# Editing a minibinder against a PqqD family protein

The target, a PqqD family protein: MKYTKEQIEEWKRKHGDLFEITVEGKGCILHRPTRQDLSYVSVLKDPIKMSETMLNQLWVVGDEEIKTDDSLFLAAIQKMQEVLEVKEAEIKKL

The starting minibinder: SRKARILNKININLFFLEVFFLYYDRLQKELKEAEESGKLGGEKKERRIKEIKEKIPKLIKIIIESLEKLKRLIKEYNN

Structure prediction before any mutation:
């Protein structure tokens, strides 16, 4: 684990629930989308741009290569889909 | 309701499928352009073609996985 427990708890206090994504040895931490995040992204018309923007809106910390390398990016947004689906009971595990 | 939650997951899955298909289409167009403007040869051209060709199989795997998830969600919705 790259981050201390104290860092994780601080980010949880600031952002709420957190999710860790790993892709080919790179990692990032995302937070749960707020209604404001969803609204901000919804004004975009390009689905690719929407997914890029959503990743940026949810980003807490991580390897920046995930944002710039197409292969890492695609794998990350595949997993981000699950962050968008997580609701009540499923997200409280951990 | 349970069916409403499953429908939401289906809609999210469909959105990302569209993203992946648009990305696939973009990669195919970029590959074709890189190969055709390649009457200009060169190391940079060959490096770009290789980069694109390496991305395509990875994206295809993602699309297949996303389609299998959609199939499971539809089954879940109907049960």
């Amino acid at each position: 684990m790259k981050y201390t427990k104290e860092q994780i708890e601080e980010w949880k206090r600031k952002h709420g629930d957190l999710f860790e994504i790993t892709v080919e040895g790179k990692g990032c931490i995302l937070h749960r989308p707020t209604r404001q995040d969803l609204s901000y992204v919804s004004v975009l018309k390009d689905p690719i741009k929407m997914s890029e923007t959503m990743l940026n809106q949810l980003w807490v910390v991580g390897d920046e290569e995930i944002k710039t390398d197409d292969s890492l990016f695609l794998a990350a947004i595949q997993k981000m889909q699950e962050v968008l689906e997580v609701k009540e009971a499923e997200i409280k595990k951990l | 309701s349970r069916k409403a939650r499953i429908l939401n997951k289906i809609n999210i899955n469909l959105f990302f499928l569209e993203v992946f298909f648009l990305y696939y289409d973009r990669l195919q167009k970029e590959l074709k352009e890189a190969e055709e403007s390649g009457k200009l040869g060169g190391e940079k051209k060959e490096r770009r073609i290789k980069e694109i060709k390496e991305k395509i199989p990875k994206l295809i795997k993602i699309i297949i996985e996303s389609l299998e998830k959609l199939k499971r969600l539809i089954k879940e919705y109907n049960n």

Every structure here is a computer model, and every binding outcome is a prediction drawn from it rather than a measurement.

## Glu54Arg

With Glu54Arg, predicted affinity stayed level with the starting design. Glu54, in the binder's second helix, had no stable contact, and arginine only grazed the target's Ser71. This peripheral position seemed indifferent to the charge reversal, and the starting design remained the current lead.

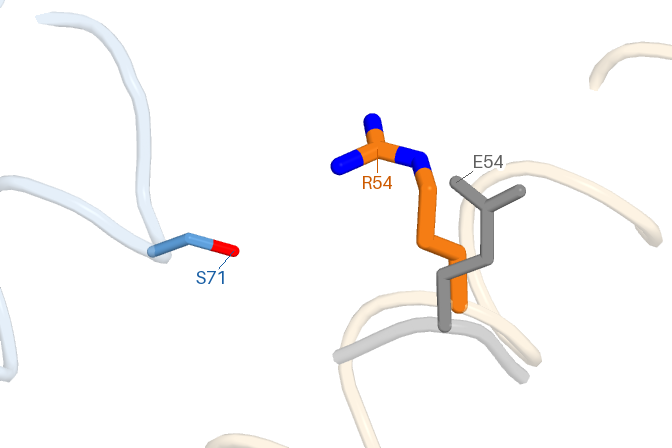
Glu54Arg near the target's Ser71, with the old side chain gray, the new one orange and target residues blue. Each close-up shows one of several predicted models, with close polar atoms joined by dashes; the text follows the consensus of the predictions, so the two can differ.

## Val19Thr + Lys55Arg

Modelled binding under Val19Thr + Lys55Arg was impaired. Val19, in the first helix, had rested against the target's Pro47, Ile48 and Ser51, and threonine let go of Ser51. Arg55 kept lysine's salt bridge to the target's Asp70. A hydroxyl in a largely nonpolar spot may have been the cost, though neither edit was tested alone. Both were dropped.

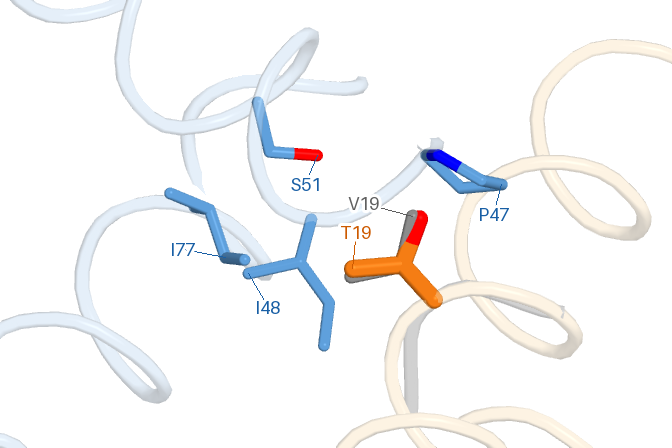
Val19Thr with the target's Pro47, Ile48, Ser51 and Ile77.

## Leu59Glu + Ile62Val

The predicted effect of Leu59Glu + Ile62Val was a steep drop in target engagement. These second-helix residues had both covered the target's Leu74, with Ile62 also reaching Ala75 and Gln78. Afterwards, Glu59 only brushed Leu74 and Val62 hardly reached Gln78. Adding charge and removing bulk probably undid the hydrophobic seal here, and the pair was discarded.

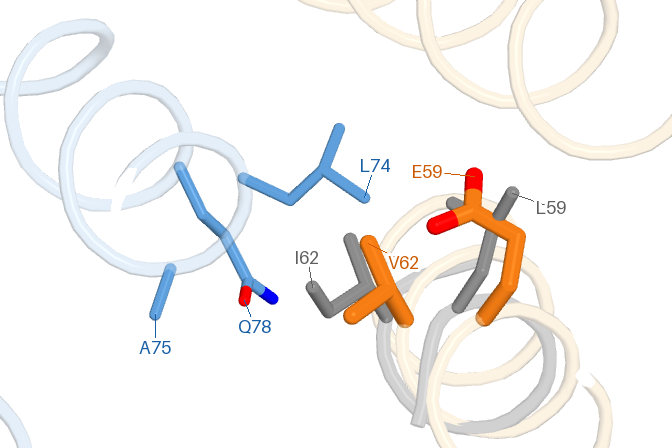
Leu59Glu + Ile62Val with the target's Leu74, Ala75 and Gln78.

## Lys55Tyr

After Lys55Tyr, the binder was expected to hold the target more loosely than the current lead did. Tyrosine lay against the target's Asp70 and Ser71 but could not replace lysine's salt bridge. The binder's Arg48 paired with Asp70 instead, apparently without making up the loss. Lys55 stayed.

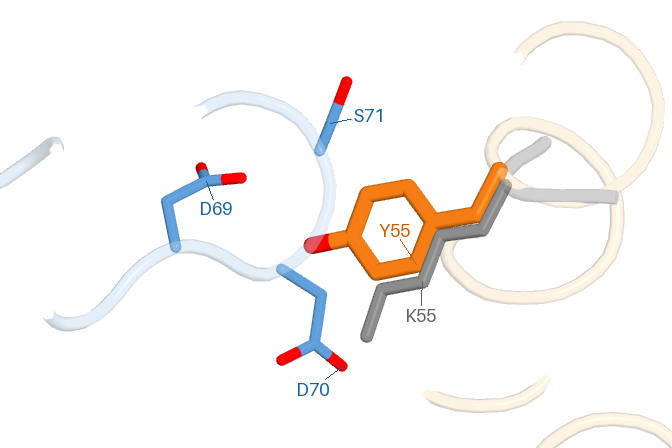
Lys55Tyr beside the target's Asp69, Asp70 and Ser71.

## Arg26Lys + Lys58Trp

Following Arg26Lys + Lys58Trp, the complex showed weaker predicted binding. In the first helix, Arg26 had leaned on the target's Ile48, whereas lysine merely skimmed Asp70. In the second, Trp58 lay against the target's Glu24 and Ser71 but gave up the salt bridge to Glu24. Either loss could have mattered, and neither edit was kept.

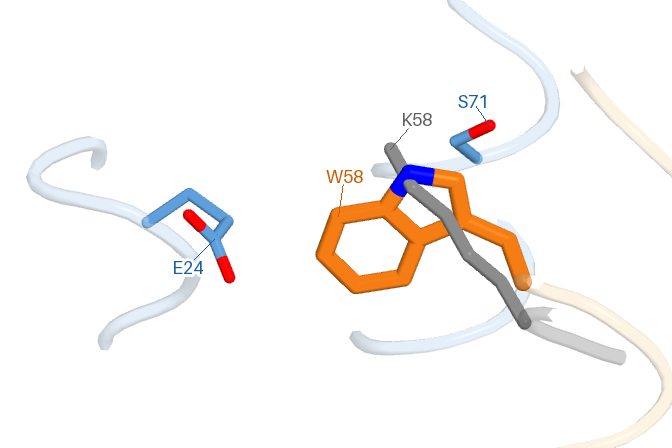
Lys58Trp with the target's Glu24 and Ser71.

## Lys55His + Lys69Pro

Predicted affinity fell sharply with Lys55His + Lys69Pro. His55 still touched the target's Asp70, but without a salt bridge, and Pro69 abandoned the bridge to the target's Glu85. Proline also lacks the backbone NH that a helix relies on, so it may have distorted the second helix. The current lead stood.

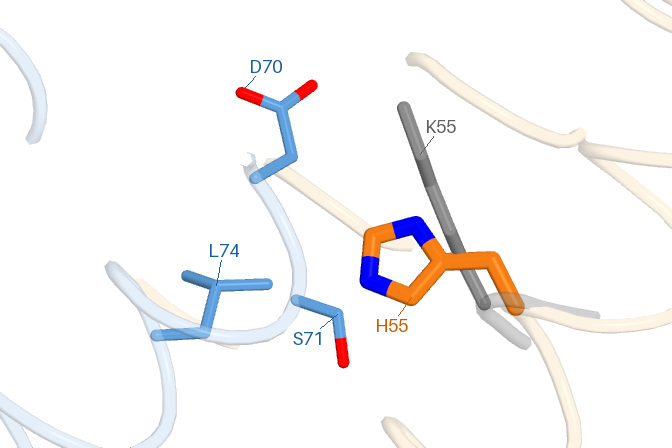
Lys55His near the target's Asp70, Ser71 and Leu74.

## Phe16Gln + Lys58Asn

Binding under Phe16Gln + Lys58Asn was computed to be weaker. Phe16, in the first helix, had nestled among the target's Met80, Gln81 and Leu84. Glutamine hydrogen-bonded to the backbone of the target's Ile77 but left Met80 and Leu84. Asn58 traded the Glu24 salt bridge for a hydrogen bond to the target's Ser71. The new bonds seemed poor payment for the lost packing and charge pairing, and the variant was set aside.

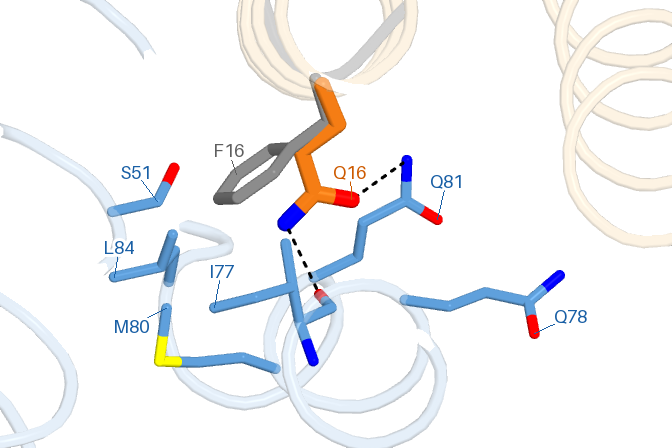
Phe16Gln among the target's Ile77, Met80, Gln81 and Leu84.

## Leu22Ile

Leu22Ile left modelled target engagement comparable to the current lead's. Leucine, in the first helix, had touched the target's Pro47 and Ile48, while isoleucine kept only Ile48. The binder's Val19 also slipped off the target's Ser51, as in several weaker variants, so that contact alone seemed not to be decisive. Leu22 was retained.

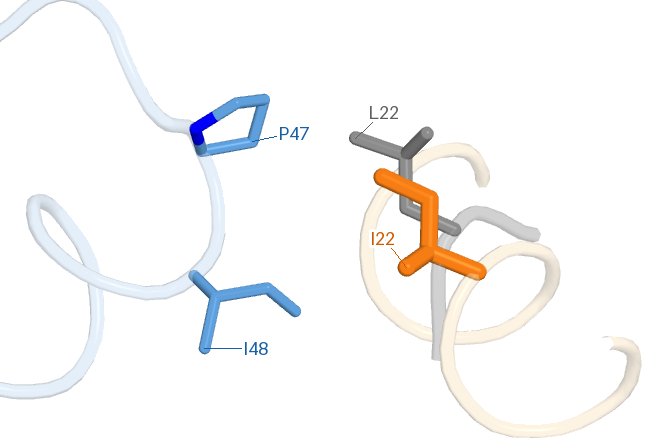
Leu22Ile beside the target's Pro47 and Ile48.

## Tyr77Phe

After Tyr77Phe, the binder was predicted to grip about as tightly as the current lead. Neither ring made lasting contact from the end of the second helix, so the hydroxyl probably had little to do with binding. The edit was not carried forward.

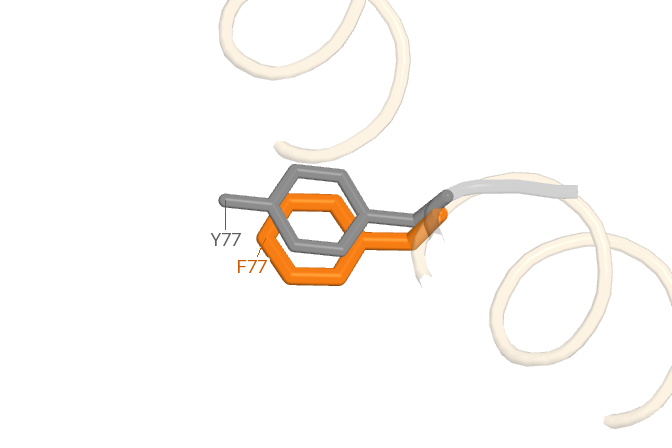
Tyr77Phe, with no target residue close enough to draw.

## Leu22Phe + Lys69Arg

Following Leu22Phe + Lys69Arg, the complex showed severely impaired binding in the model. Phe22 still met the target's Pro47 and Ile48, and Arg69 still bridged to Glu85, but the binder's Val19 lost Ile48 and Ser51. The larger ring may have crowded its neighbor, although the contacts did not clearly explain so large a fall. Both edits were dropped.

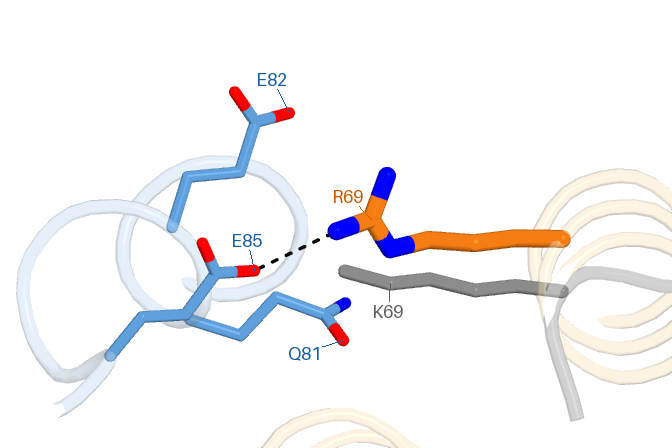
Lys69Arg with the target's Gln81, Glu82 and Glu85.

## Arg5Met + Pro57Lys

Predicted affinity rose above the current lead's with Arg5Met + Pro57Lys. Arg5, early in the first helix, had no steady partner, while methionine settled against the target's loop residues Lys87 and Glu88. Position 57 stayed off the target, but removing proline may have steadied the second helix. The gain could not be assigned to either edit, and this variant became the current lead.

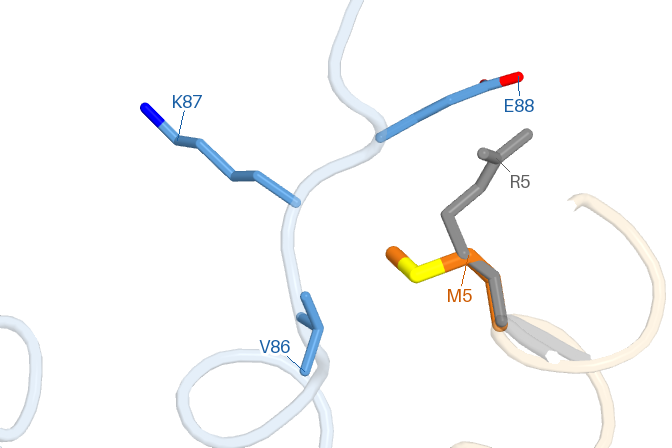
Arg5Met by the target's Val86, Lys87 and Glu88.

## Asn13Ser + Glu35Lys

Modelled binding under Asn13Ser + Glu35Lys improved on the current lead. Both positions lie in the first helix. Serine, like asparagine, only grazed the target's Gln81, and neither residue at 35 had a steady target contact. The contacts did not explain the gain, but both edits were carried forward.

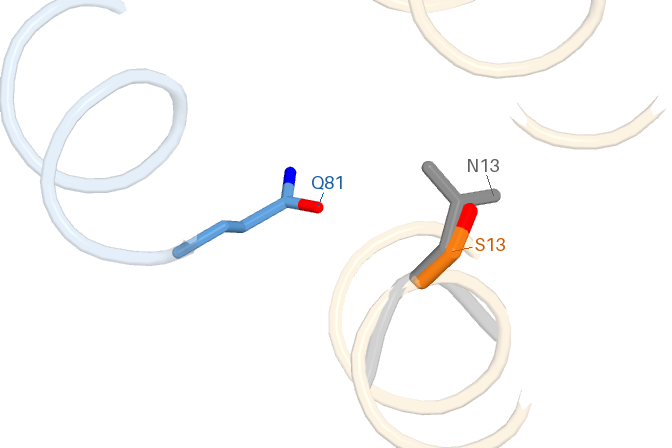
Asn13Ser near the target's Gln81.

## Ser1Arg + Tyr23Met

The computed effect of Ser1Arg + Tyr23Met was reduced engagement. Position 1 stayed clear of the target. Tyr23, in the first helix, had fitted against the target's Ile48, Phe73 and Leu74 while hydrogen-bonding to Asp70. Methionine kept only Ile48 and Leu74, making the missing ring and hydroxyl the likelier cause. The current lead was unchanged.

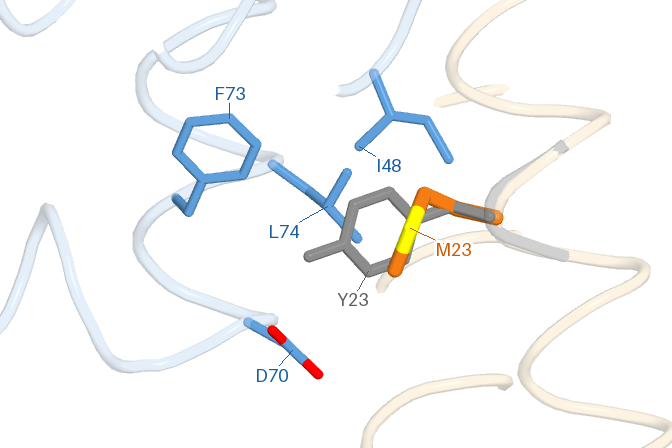
Tyr23Met with the target's Ile48, Asp70, Phe73 and Leu74.

## Phe15Tyr

After Phe15Tyr, the binder's predicted hold was looser than the current lead's. Both rings reached from the first helix to the target's Pro47 and Met50, so the contacts offered no explanation. One possibility is that the hydroxyl shed water against this nonpolar patch without finding a partner. Phe15 stayed.

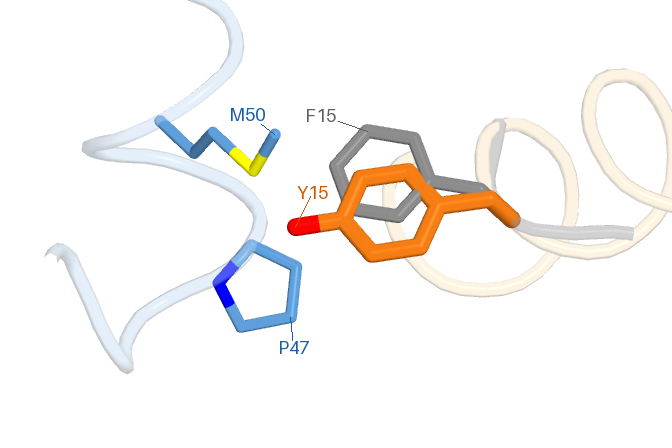
Phe15Tyr against the target's Pro47 and Met50.

## Leu27Phe

Following Leu27Phe, the complex showed improved predicted binding. Leucine had made no stable contact from the first helix, but phenylalanine reached the target's Asp70 and Leu74. The binder's Tyr23 now hydrogen-bonded to the target's Glu52. The added coverage and new bond apparently outweighed two side effects: the binder's Val19 left Ile48, and its Glu30 came close to the like-charged Asp70. This became the current lead.

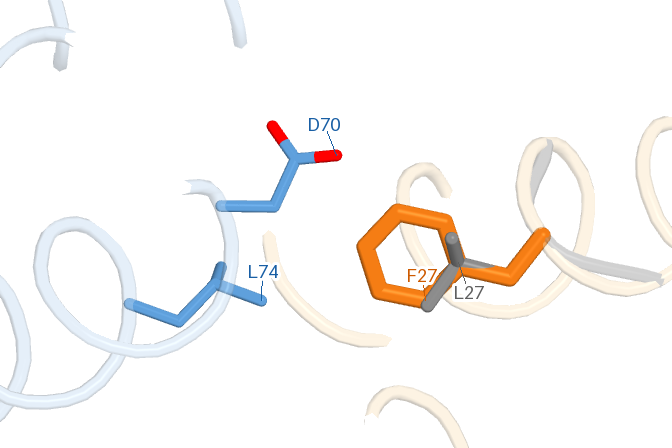
Leu27Phe with the target's Asp70 and Leu74.

## Tyr23Ala + Leu59Tyr

Predicted affinity dropped far below the current lead's with Tyr23Ala + Leu59Tyr. The model could not place the binder reliably, so no new contacts could be read. Both original residues had touched the target's Leu74, and Tyr23 had also met Ile48, Phe73 and Glu52. Alanine may have left a hollow while tyrosine crowded position 59. The pair was discarded.

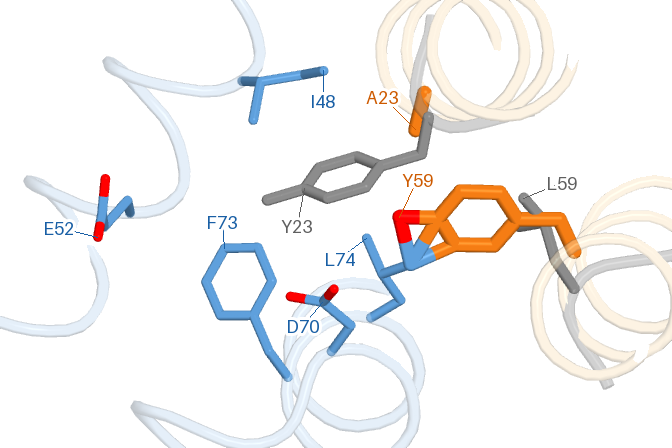
Tyr23Ala + Leu59Tyr with the target's Ile48, Glu52, Asp70, Phe73 and Leu74.

## Glu18Gln

Binding under Glu18Gln was predicted to be preserved. Both side chains lay against the target's Pro47 from the first helix, suggesting that this contact did not need a charge. Glu18 was kept.

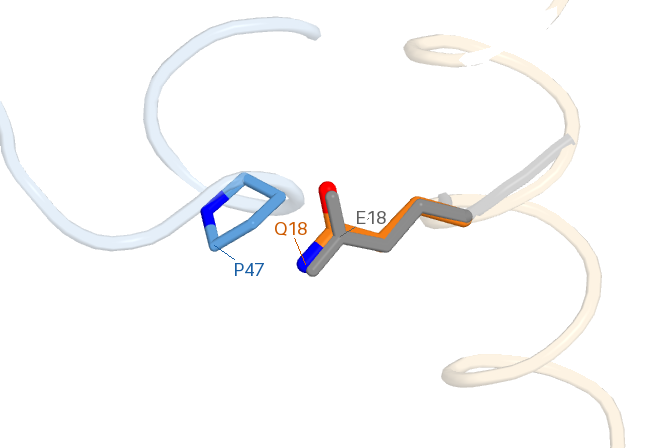
Glu18Gln beside the target's Pro47.

## What this target wants from a binder

The best design carried Arg5Met + Asn13Ser + Leu27Phe + Glu35Lys + Pro57Lys. Its modelled interface was confident, and its predicted binding was far better than the starting design's.

Its sequence: SRKAMILNKINISLFFLEVFFLYYDRFQKELKEAKESGKLGGEKKERRIKEIKEKIKKLIKIIIESLEKLKRLIKEYNN

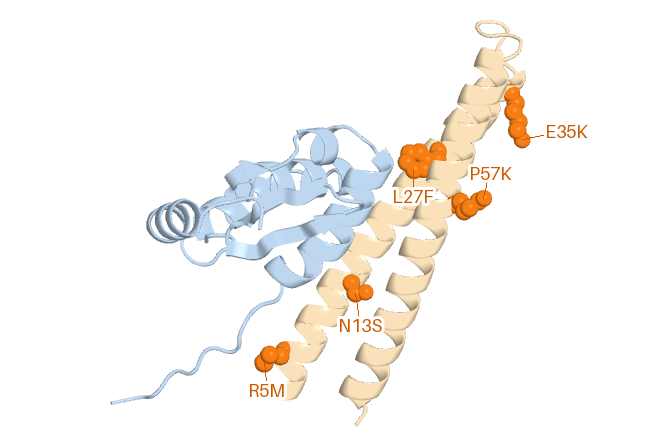
The final complex, with the target pale blue, the binder pale orange and side chains that differ from the start as orange spheres.

The predictions favor a hydrophobic, ring-rich binder face. Phe15, Val19 and Leu22 covered the patch around the target's Pro47, and Phe16 reached its Met80 and Leu84. The binder's Tyr23, Phe27, Leu59 and Ile62 surrounded the target's Leu74, with Tyr23 adding a hydrogen bond. The binder's Ile12 and Phe20 also contributed packing but were never varied.

Around that core, the predictions favor the binder's lysines at 55, 58 and 69, facing the target's Asp70, Glu24 and Glu85. Methionine at 5 and a proline-free 57 were favored as a pair, while binder positions 18, 54 and 77 tolerated the swaps tried.

They disfavor variants that added polarity to the core, shrank its side chains, enlarged 22 or 59, put proline at 69 or gave up the lysine salt bridges. Most of those changes came in pairs, so their individual costs remain uncertain.